Substitutions in a nanobody designed against a bacterial glycine cleavage system H protein

The starting design is a 113-residue nanobody (VHH) that sits with all three of its complementarity-determining regions (CDRs) against an acidic face of its target, a bacterial glycine cleavage system H protein. No experiments inform this work: all structures and binding effects are computational predictions.

Target sequence: MAVPNELKYSKEHEWVKVEGNVATIGITEYAQSELGDIVFVELPETDDEINEGDTFGSVESVKTVSELYAPISGKVVEVNEELEDSPEFVNESPYEKAWMVKVEISDESQLEALLTAEKYSEMIGE

Starting binder sequence: QVQLVESGGGLVQPGRSLRLSCAASGYKKRIGRMAWYRQAPGKQRELVASITYRGITIYADSVKGRFTISRDNGKNTVYLQMNSLKPEDTAVYYCNVGARKYWGQGTQVTVSS

The two are predicted to dock like this:
């Protein structure tokens, strides 16, 4: 199970890539493996505000739906529109093709609460 | 411009049925979860039922077995079939889409003998 070292992670299985003041967010390889085949992804719109700990969207597999929880607060500046027509990218390429939103970070101190790859690997039993 | 048009509310006797509908227009993407909430006077708004794009449903315990949520994705419309209505079901019923972003104006349901 891949857990890239350069990312930060939430306890709800979101990954975060920080580049300057922008965070790219998606779900981990572990999360997609637990959910099974993804058939629908619901994401916010550009210019929406998301708040740490609140839901910002959802993923639906063939049998269940899982909420997406914001790992940090900020304004959505970009949304991956490809996931509407190609939700299977969440299964096939969770860290590359299936990034979900890019967020302009409003509170950088929230990054300190995110897990390192090592701590996230321990949490999922790897 | 997203618009939600609700219909089907009214005054009915206990034990009767009503069918609510809510049509969404102006939404640019496929609509994910669609839901019905209700709010009785002096109480907080509560989830009644929700349905995902693929049809996974959730019901409040107080309505399980009596209410059925359904959707027509071709019409962007969600329905609530309310059977065996009780006075406790009296409330304004609200349609919701877009992860709680868009709300209808509400339709009154009154169950009274």
């Amino acid at each position: 199970m891949a857990v890239p070292n350069e990312l930060k992670y939430s306890k709800e299985h979101e990954w975060v890539k920080v580049e300057g003041n922008v965070a790219t967010i998606g779900i981990t390889e572990y999360a997609q493996s637990e959910l099974g085949d993804i058939v629908f992804v619901e994401l916010p719109e550009t210019d929406d505000e998301i708040n740490e700990g609140d839901t910002f969207g959802s993923v639906e597999s063939v049998k269940t739906v899982s909420e997406l929880y914001a790992p940090i607060s900020g304004k959505v500046v970009e949304v991956n529109e490809e996931l509407e027509d190609s939700p299977e990218f969440v299964n096939e390429s969770p860290y590359e093709k299936a990034w979900m939103v890019k967020v302009e970070i409003s509170d950088e101190s929230q990054l300190e609460a995110l897990l390192t790859a090592e701590k996230y690997s321990e949490m999922i039993g790897e | 411009q997203v618009q939600l048009v609700e219909s089907g509310g009214g005054l009915v006797q206990p034990g009767r049925s009503l069918r609510l509908s809510c049509a969404a227009s102006g939404y640019k993407k496929r609509i994910g979860r669609m839901a019905w909430y209700r709010q009785a006077p002096g109480k907080q708004r509560e989830l009644v039922a929700s349905i995902t794009y693929r049809g996974i449903t959730i019901y409040a315990d107080s309505v399980k077995g009596r209410f059925t949520i359904s959707r027509d994705n071709g019409k962007n419309t969600v329905y609530l079939q309310m059977n065996s209505l009780k006075p406790e079901d009296t409330a304004v019923y609200y349609c919701n889409v877009g992860a709680r972003k868009y709300w209808g104006q509400g339709t009154q349901v009154t169950v009274s003998s």

Numbering is sequential along each chain and follows no antibody scheme. In the binder's CDR1, Lys29 forms a salt bridge with target Glu81, Arg30 engages target Phe40, Glu84 and Asp85, and Arg33 reaches target Glu42 and Glu67. In CDR2, Thr52, Tyr53, Arg54 and Ile56 gather around target Glu60, which lies in a strand. In CDR3, Lys101 pairs with target Glu45 and Asp48, and Tyr102 hydrogen-bonds to the same Glu45. Each variant carries one substitution in the binder and is compared with the baseline, the best design up to that point.

Variant 1. Tyrosine 27 to phenylalanine alters a CDR1 residue that only grazes target Glu42. The substitution is predicted to be strongly deleterious, and the model finds no reliable placement for the binder. So slight a contact does not explain the loss, although the missing hydroxyl may help shape the loop.

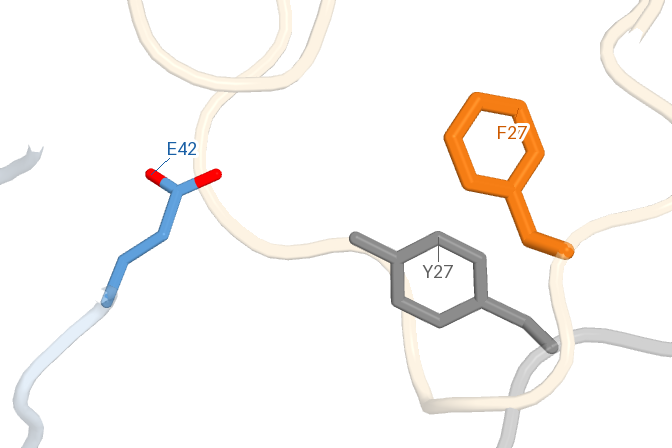
Tyrosine 27 to phenylalanine beside target Glu42, with the old side chain in gray, the new one in orange and the target residue in blue. Throughout, dashed lines are the polar contacts of just the one model drawn; only those that persist from model to model count as bonds in the text.

Variant 2. Glycine 32 to serine adds a side chain where CDR1 lightly brushes target Phe40 and Glu42. The variant comes out far behind in the prediction, without a well-defined binding mode. There may be no room for a side chain here, or the loop may need a backbone conformation that glycine adopts most easily.

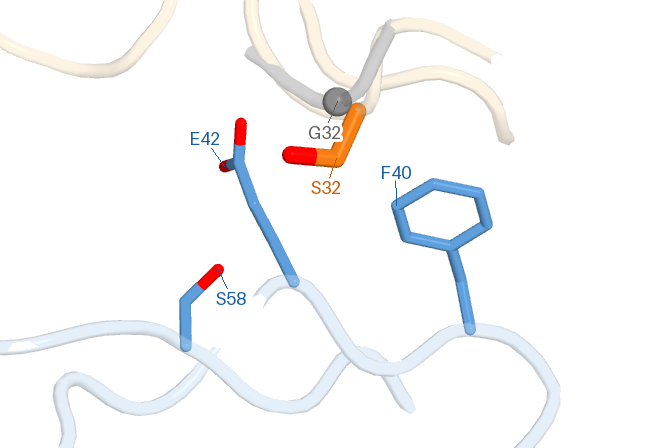
Glycine 32 to serine, superimposed on the baseline pose, with target Phe40, Glu42 and Ser58.

Variant 3. Arginine 54 to lysine changes a CDR2 residue that rests against target Val39 and Glu60 and hydrogen-bonds to Glu60 through its backbone. By the model, this variant is much less likely to bind. No dependable complex emerges, so contacts cannot explain the result, but retaining a positive charge is evidently not enough to preserve the modelled interface.

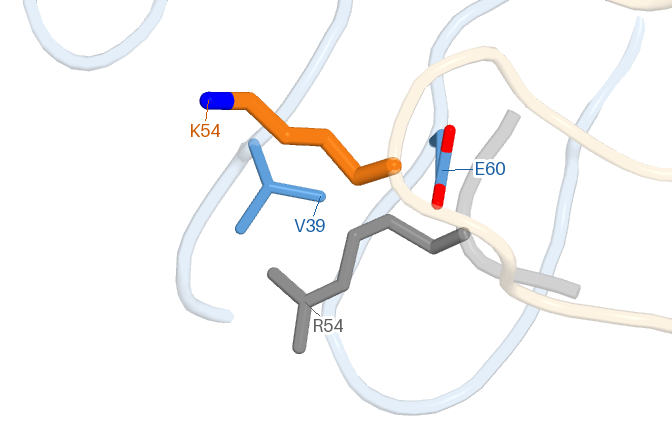
Arginine 54 to lysine, with target Val39 and Glu60.

Variant 4. Arginine 30 to valine replaces a CDR1 residue that lies against target Phe40 and Glu84, hydrogen-bonds with Glu84 and forms a salt bridge with target Asp85. The variant is expected to be a much weaker binder, and its position on the target is uncertain. A short, branched, uncharged side chain probably cannot span the aromatic ring and the acidic helix as arginine does.

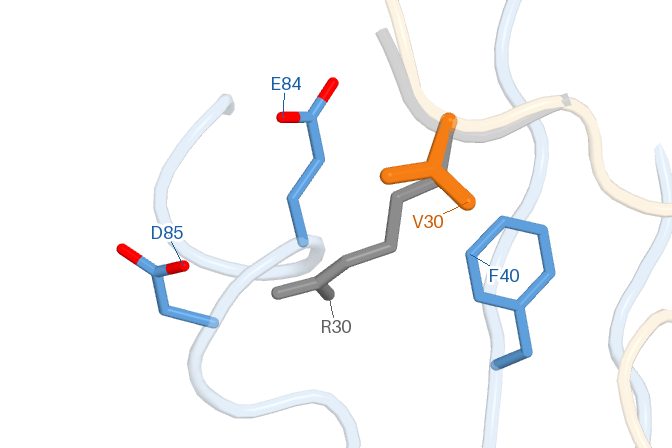
Arginine 30 to valine, with target Phe40, Glu84 and Asp85.

Variant 5. Tyrosine 27 to leucine puts an aliphatic side chain at the CDR1 position that skims target Glu42. This is predicted to be deleterious, and the binder cannot be placed with confidence. Since neither leucine nor phenylalanine stands in for tyrosine, hydrophobic bulk alone seems insufficient, perhaps for reasons internal to the nanobody.

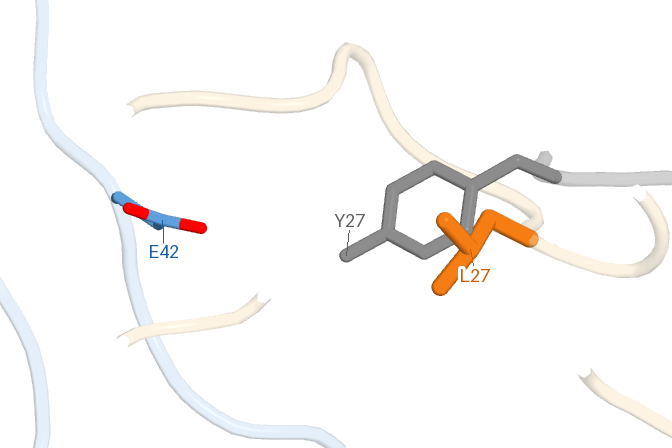
Tyrosine 27 to leucine, with target Glu42.

Variant 6. Arginine 54 to valine shortens and neutralizes the CDR2 residue that contacts target Val39 and Glu60. The variant comes out ahead in the prediction and becomes the baseline. Val54 retains both the packing and the backbone hydrogen bond with Glu60, while the Val39 contact disappears and binder Ile56 stops touching Glu60. Charge is therefore dispensable here. A compact side chain may steady the backbone against Glu60 better than flexible arginine or lysine, though the contacts themselves show no gain.

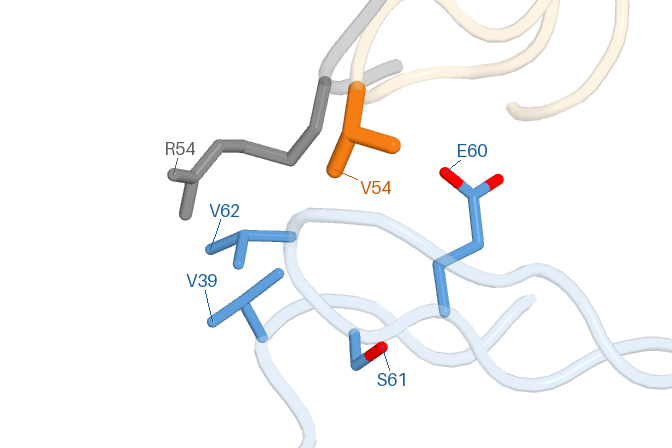
Arginine 54 to valine, with target Val39, Glu60, Ser61 and Val62.

Variant 7. Lysine 101 to arginine exchanges the basic CDR3 residue that forms salt bridges with target Glu45 and Asp48 and leans on Asp48. The result is expected to be a weaker binder, so lysine stays. Arg101 keeps both salt bridges but leans on Glu45 instead. The smaller ammonium group may fit this pair of carboxylates better than a broad guanidinium group.

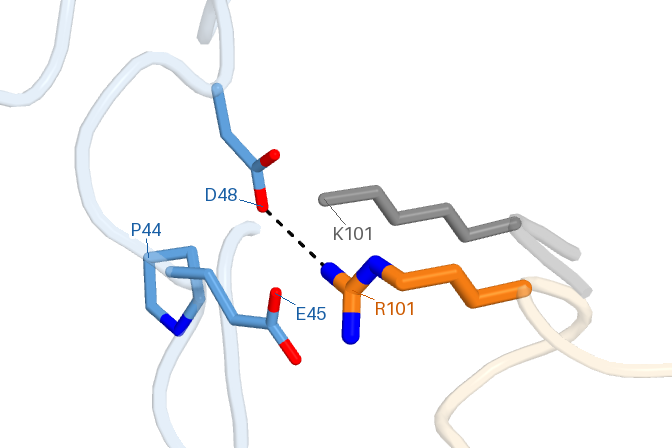
Lysine 101 to arginine, with target Pro44, Glu45 and Asp48.

Variant 8. Lysine 29 to arginine modifies a CDR1 residue that, in the current baseline, hydrogen-bonds to the backbone of target Pro44. The substitution is predicted to be beneficial and is carried forward with Val54. Arg29 bonds to the backbones of both Leu43 and Pro44 in this target loop and also lies against target Glu84. The likely advantage is that guanidinium, with its spread of hydrogen-bond donors, can serve neighbouring carbonyls at once.

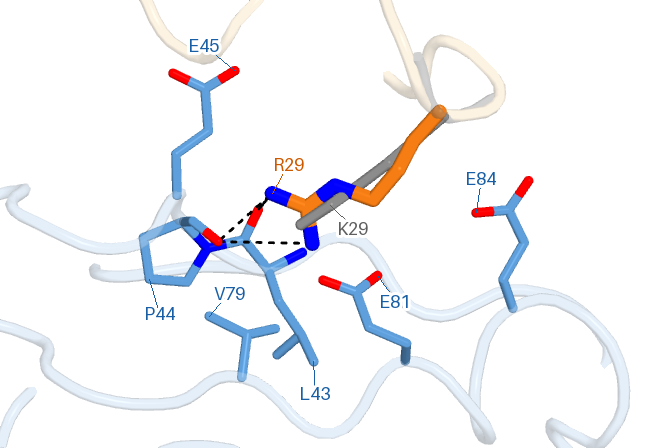
Lysine 29 to arginine, with target Leu43, Pro44, Glu45, Val79, Glu81 and Glu84.

Variant 9. Threonine 52 to tyrosine enlarges a CDR2 residue that hydrogen-bonds to target Glu60 and touches both Glu60 and Val65. By the model, the variant is much more likely to bind, and it becomes the baseline. Tyr52 still covers Glu60 and Val65 but now hydrogen-bonds to target Glu67, which loses its salt bridge with binder Arg33. The backbones of binder Gly32 and Ala99 gain hydrogen bonds to target Glu42, and binder Ile56 meets target Val65. The ring seems to lie across the target's strands with its hydroxyl at a carboxylate, allowing all three loops to seat better.

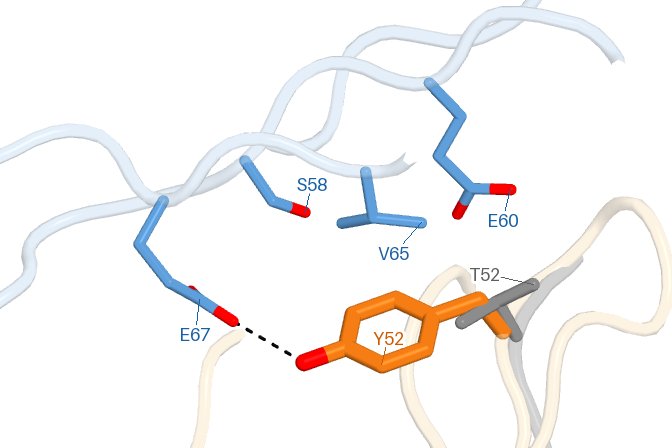
Threonine 52 to tyrosine, with target Ser58, Glu60, Val65 and Glu67.

Variant 10. Isoleucine 31 to asparagine introduces a polar group at a CDR1 site in marginal contact with target Phe40 and Glu42. The variant falls far behind in the prediction and yields no trustworthy pose. Direct contacts do not account for this; isoleucine may instead support the loop through hydrophobic packing within the binder.

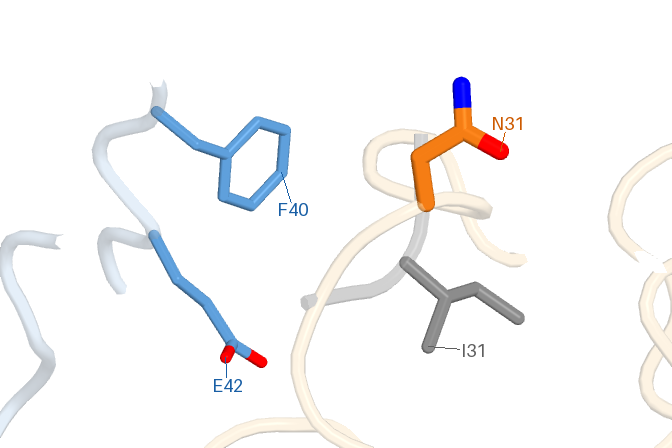
Isoleucine 31 to asparagine, with target Phe40 and Glu42.

Variant 11. Tyrosine 52 to serine trims the side chain that covers target Glu60 and Val65 and bonds to target Glu67. A much weaker binder is expected. Ser52 hydrogen-bonds to Glu60 but provides none of the packing. Binder Arg33 recovers its salt bridge with Glu67, yet both it and binder Ala99 lose their hold on target Glu42. A hydroxyl without the ring's reach and surface appears unable to maintain the seating.

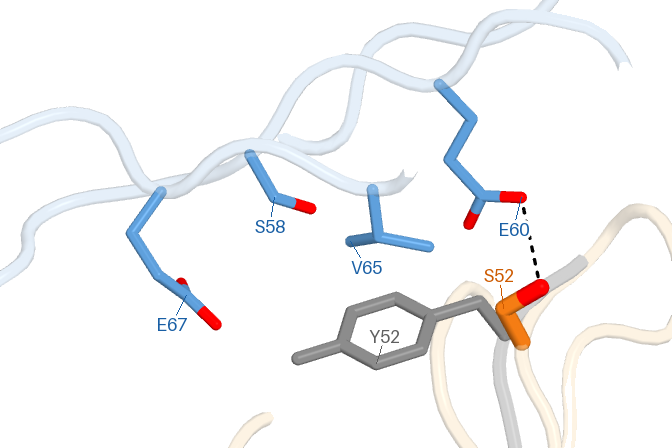
Tyrosine 52 to serine, with target Ser58, Glu60, Val65 and Glu67.

Variant 12. Isoleucine 31 to aspartate places a carboxylate where CDR1 just reaches target Phe40 and Glu42. The substitution is predicted to be strongly deleterious. Asp31 makes only glancing contact with Phe40, and binder Arg29 no longer rests on target Glu84. Repulsion from the acidic surface may contribute, but neutral asparagine also fares badly, which points to lost hydrophobic character as the shared cause.

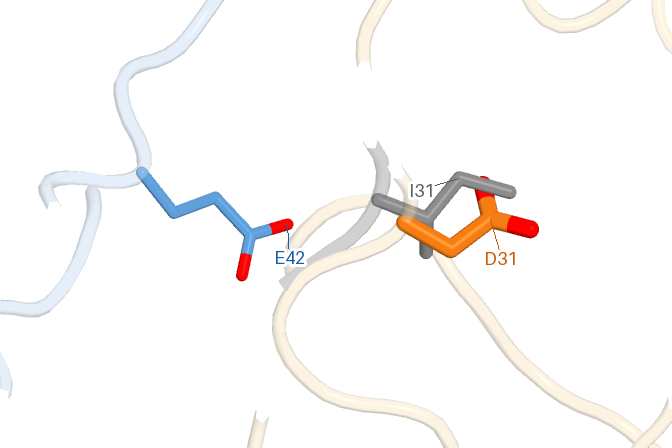
Isoleucine 31 to aspartate, with target Glu42.

Variant 13. Tyrosine 52 to leucine gives an aliphatic side chain to the position that contacts target Glu60, Val65 and Glu67. The model makes this variant much less likely to bind. Leu52 retains the packing against Glu60 and Val65 but cannot hydrogen-bond to Glu67. CDR1 also rearranges: binder Lys28 and Arg29 engage target Glu45, while some contacts with target Leu43 and Glu84 are lost. Taken with serine and threonine, this suggests that the site favors both a packing surface and a hydroxyl that reaches Glu67.

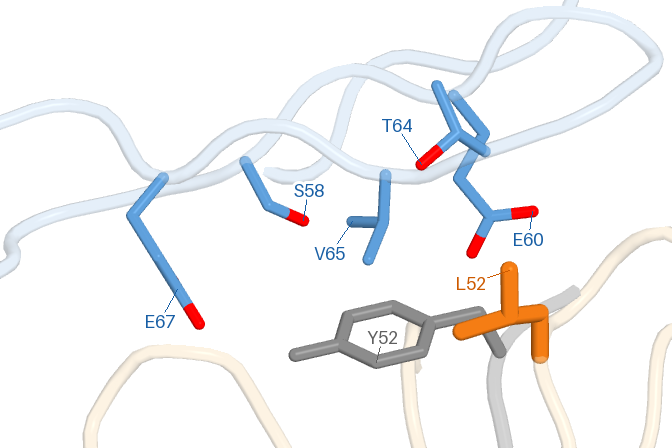
Tyrosine 52 to leucine, with target Ser58, Glu60, Thr64, Val65 and Glu67.

Variant 14. Tyrosine 53 to arginine changes a CDR2 residue whose side chain rests on target Phe40 and whose backbone bonds to target Glu60. The substitution is predicted to be neutral, and the baseline keeps tyrosine. Arg53 reproduces both contacts, probably because its long side chain can also lie along the phenyl ring and the hydrogen bond needs only the backbone. The added charge finds no salt bridge.

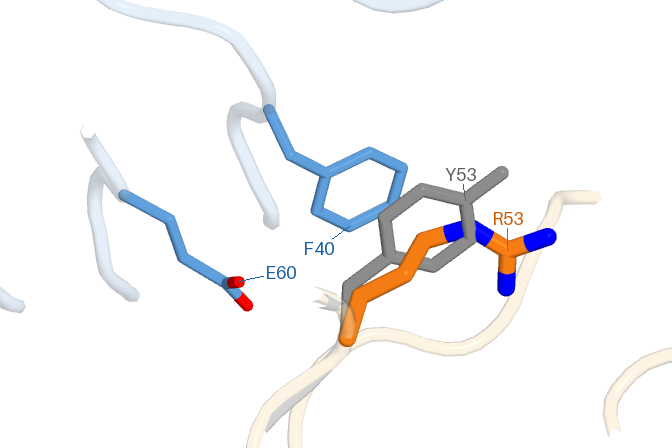
Tyrosine 53 to arginine, with target Phe40 and Glu60.

Variant 15. Tyrosine 102 to glycine removes the side chain of a CDR3 residue that lies against target Glu45 and hydrogen-bonds to it. The variant comes out far behind in the prediction. Gly102 has no persistent contact with the target, binder Ala99 lets go of target Glu42, and binder Arg100 loses a hydrogen bond to target Thr55. A new salt bridge from binder Arg29 to Glu45 does not compensate. Losing the anchor while adding flexibility plausibly loosens much of CDR3.

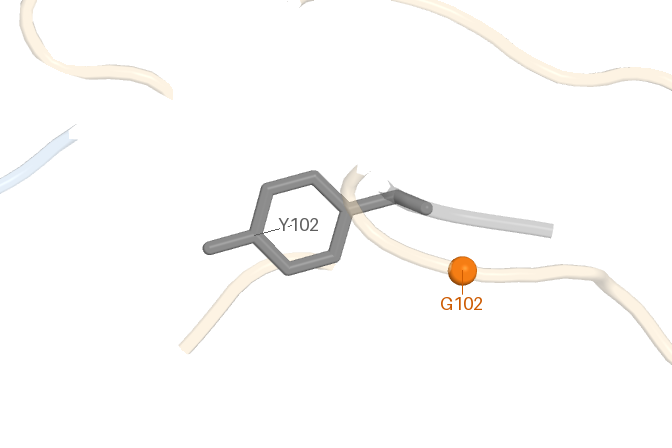
Tyrosine 102 to glycine, with the baseline binder superimposed on the variant's pose and no target residue near enough to draw.

Variant 16. Arginine 30 to lysine alters the CDR1 residue that lies against target Phe40 and Glu84, hydrogen-bonds with Glu84 and now forms salt bridges with target Glu84 and Asp85. The effect is predicted to be neutral, and arginine is retained. Lys30 keeps the packing and the hydrogen bond from its own backbone, but loses the salt bridges and the bond to the target's backbone. Binder Arg29 also slips off Glu84. Set beside the valine result, this suggests that a long, possibly basic, side chain matters more than those particular salt bridges.

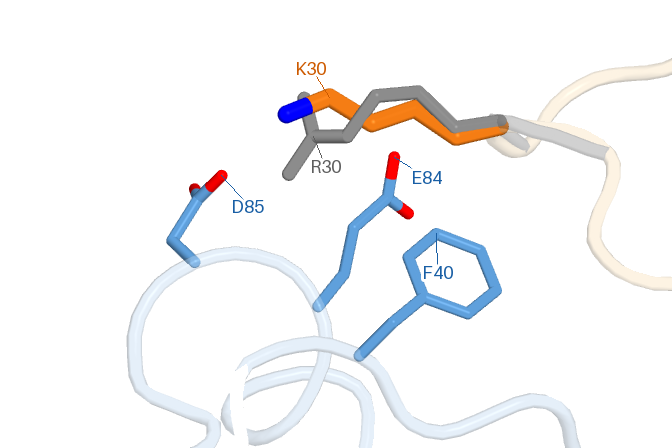
Arginine 30 to lysine, with target Phe40, Glu84 and Asp85.

Variant 17. Glycine 32 to tyrosine adds an aromatic ring to the CDR1 residue whose backbone now hydrogen-bonds to target Glu42. The variant is expected to be a far weaker binder, and no convincing complex is obtained. As with serine, the likely explanation is that a side chain obstructs or distorts the loop where it approaches the target's strand.

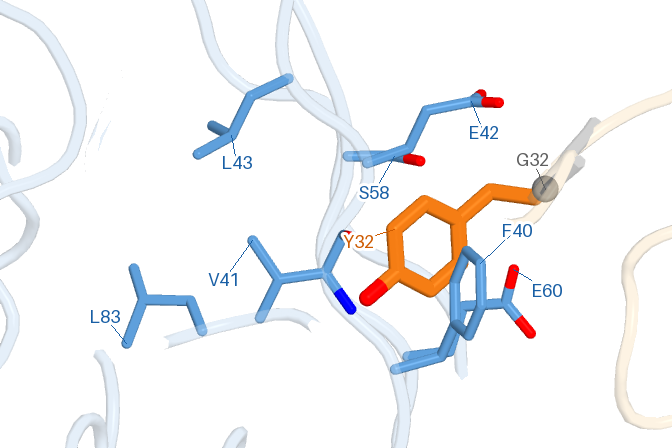
Glycine 32 to tyrosine, superimposed on the baseline pose, with target Phe40, Val41, Glu42, Leu43, Ser58, Glu60 and Leu83.

The best design overall is variant 9, which combines arginine 54 to valine, lysine 29 to arginine and threonine 52 to tyrosine. It comes out far ahead of the starting design in the prediction, and its interface is modelled with confidence.

Final binder sequence: QVQLVESGGGLVQPGRSLRLSCAASGYKRRIGRMAWYRQAPGKQRELVASIYYVGITIYADSVKGRFTISRDNGKNTVYLQMNSLKPEDTAVYYCNVGARKYWGQGTQVTVSS

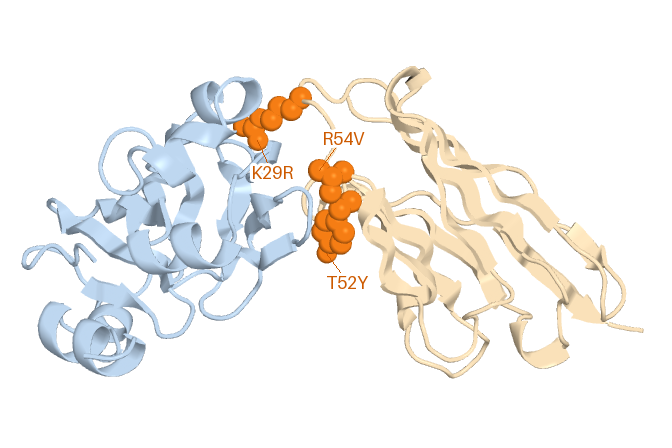
The final complex, with the target in pale blue, the binder in pale orange and the side chains that differ from the start as orange spheres.

Against this target, the predictions favor a binder that meets the acidic surface with backbone hydrogen bonds and well-fitted side chains as well as positive charge. In CDR2 they favor tyrosine at position 52, covering target Glu60 and Val65 and reaching Glu67. Position 53 takes either tyrosine or arginine against target Phe40, and position 54 does best with compact valine, with both backbones bonding to Glu60. In CDR1 they favor arginine at position 29 for the backbone of target Leu43 and Pro44, a long basic residue at 30 across target Phe40 and Glu84, and glycine at 32, whose backbone joins those of binder Arg33 and Ala99 in holding target Glu42. In CDR3 they favor Lys101 at target Glu45 and Asp48, and Tyr102 against Glu45.

The predictions disfavor adding a side chain at binder position 32, putting short residues at 30 or 102, and giving up either the ring or the hydroxyl at 52. They also disfavor replacing binder Tyr27 or making Ile31 polar, even though both residues scarcely meet the target. Exchanges between lysine and arginine need judging site by site, since their predicted effects here range from beneficial to strongly deleterious.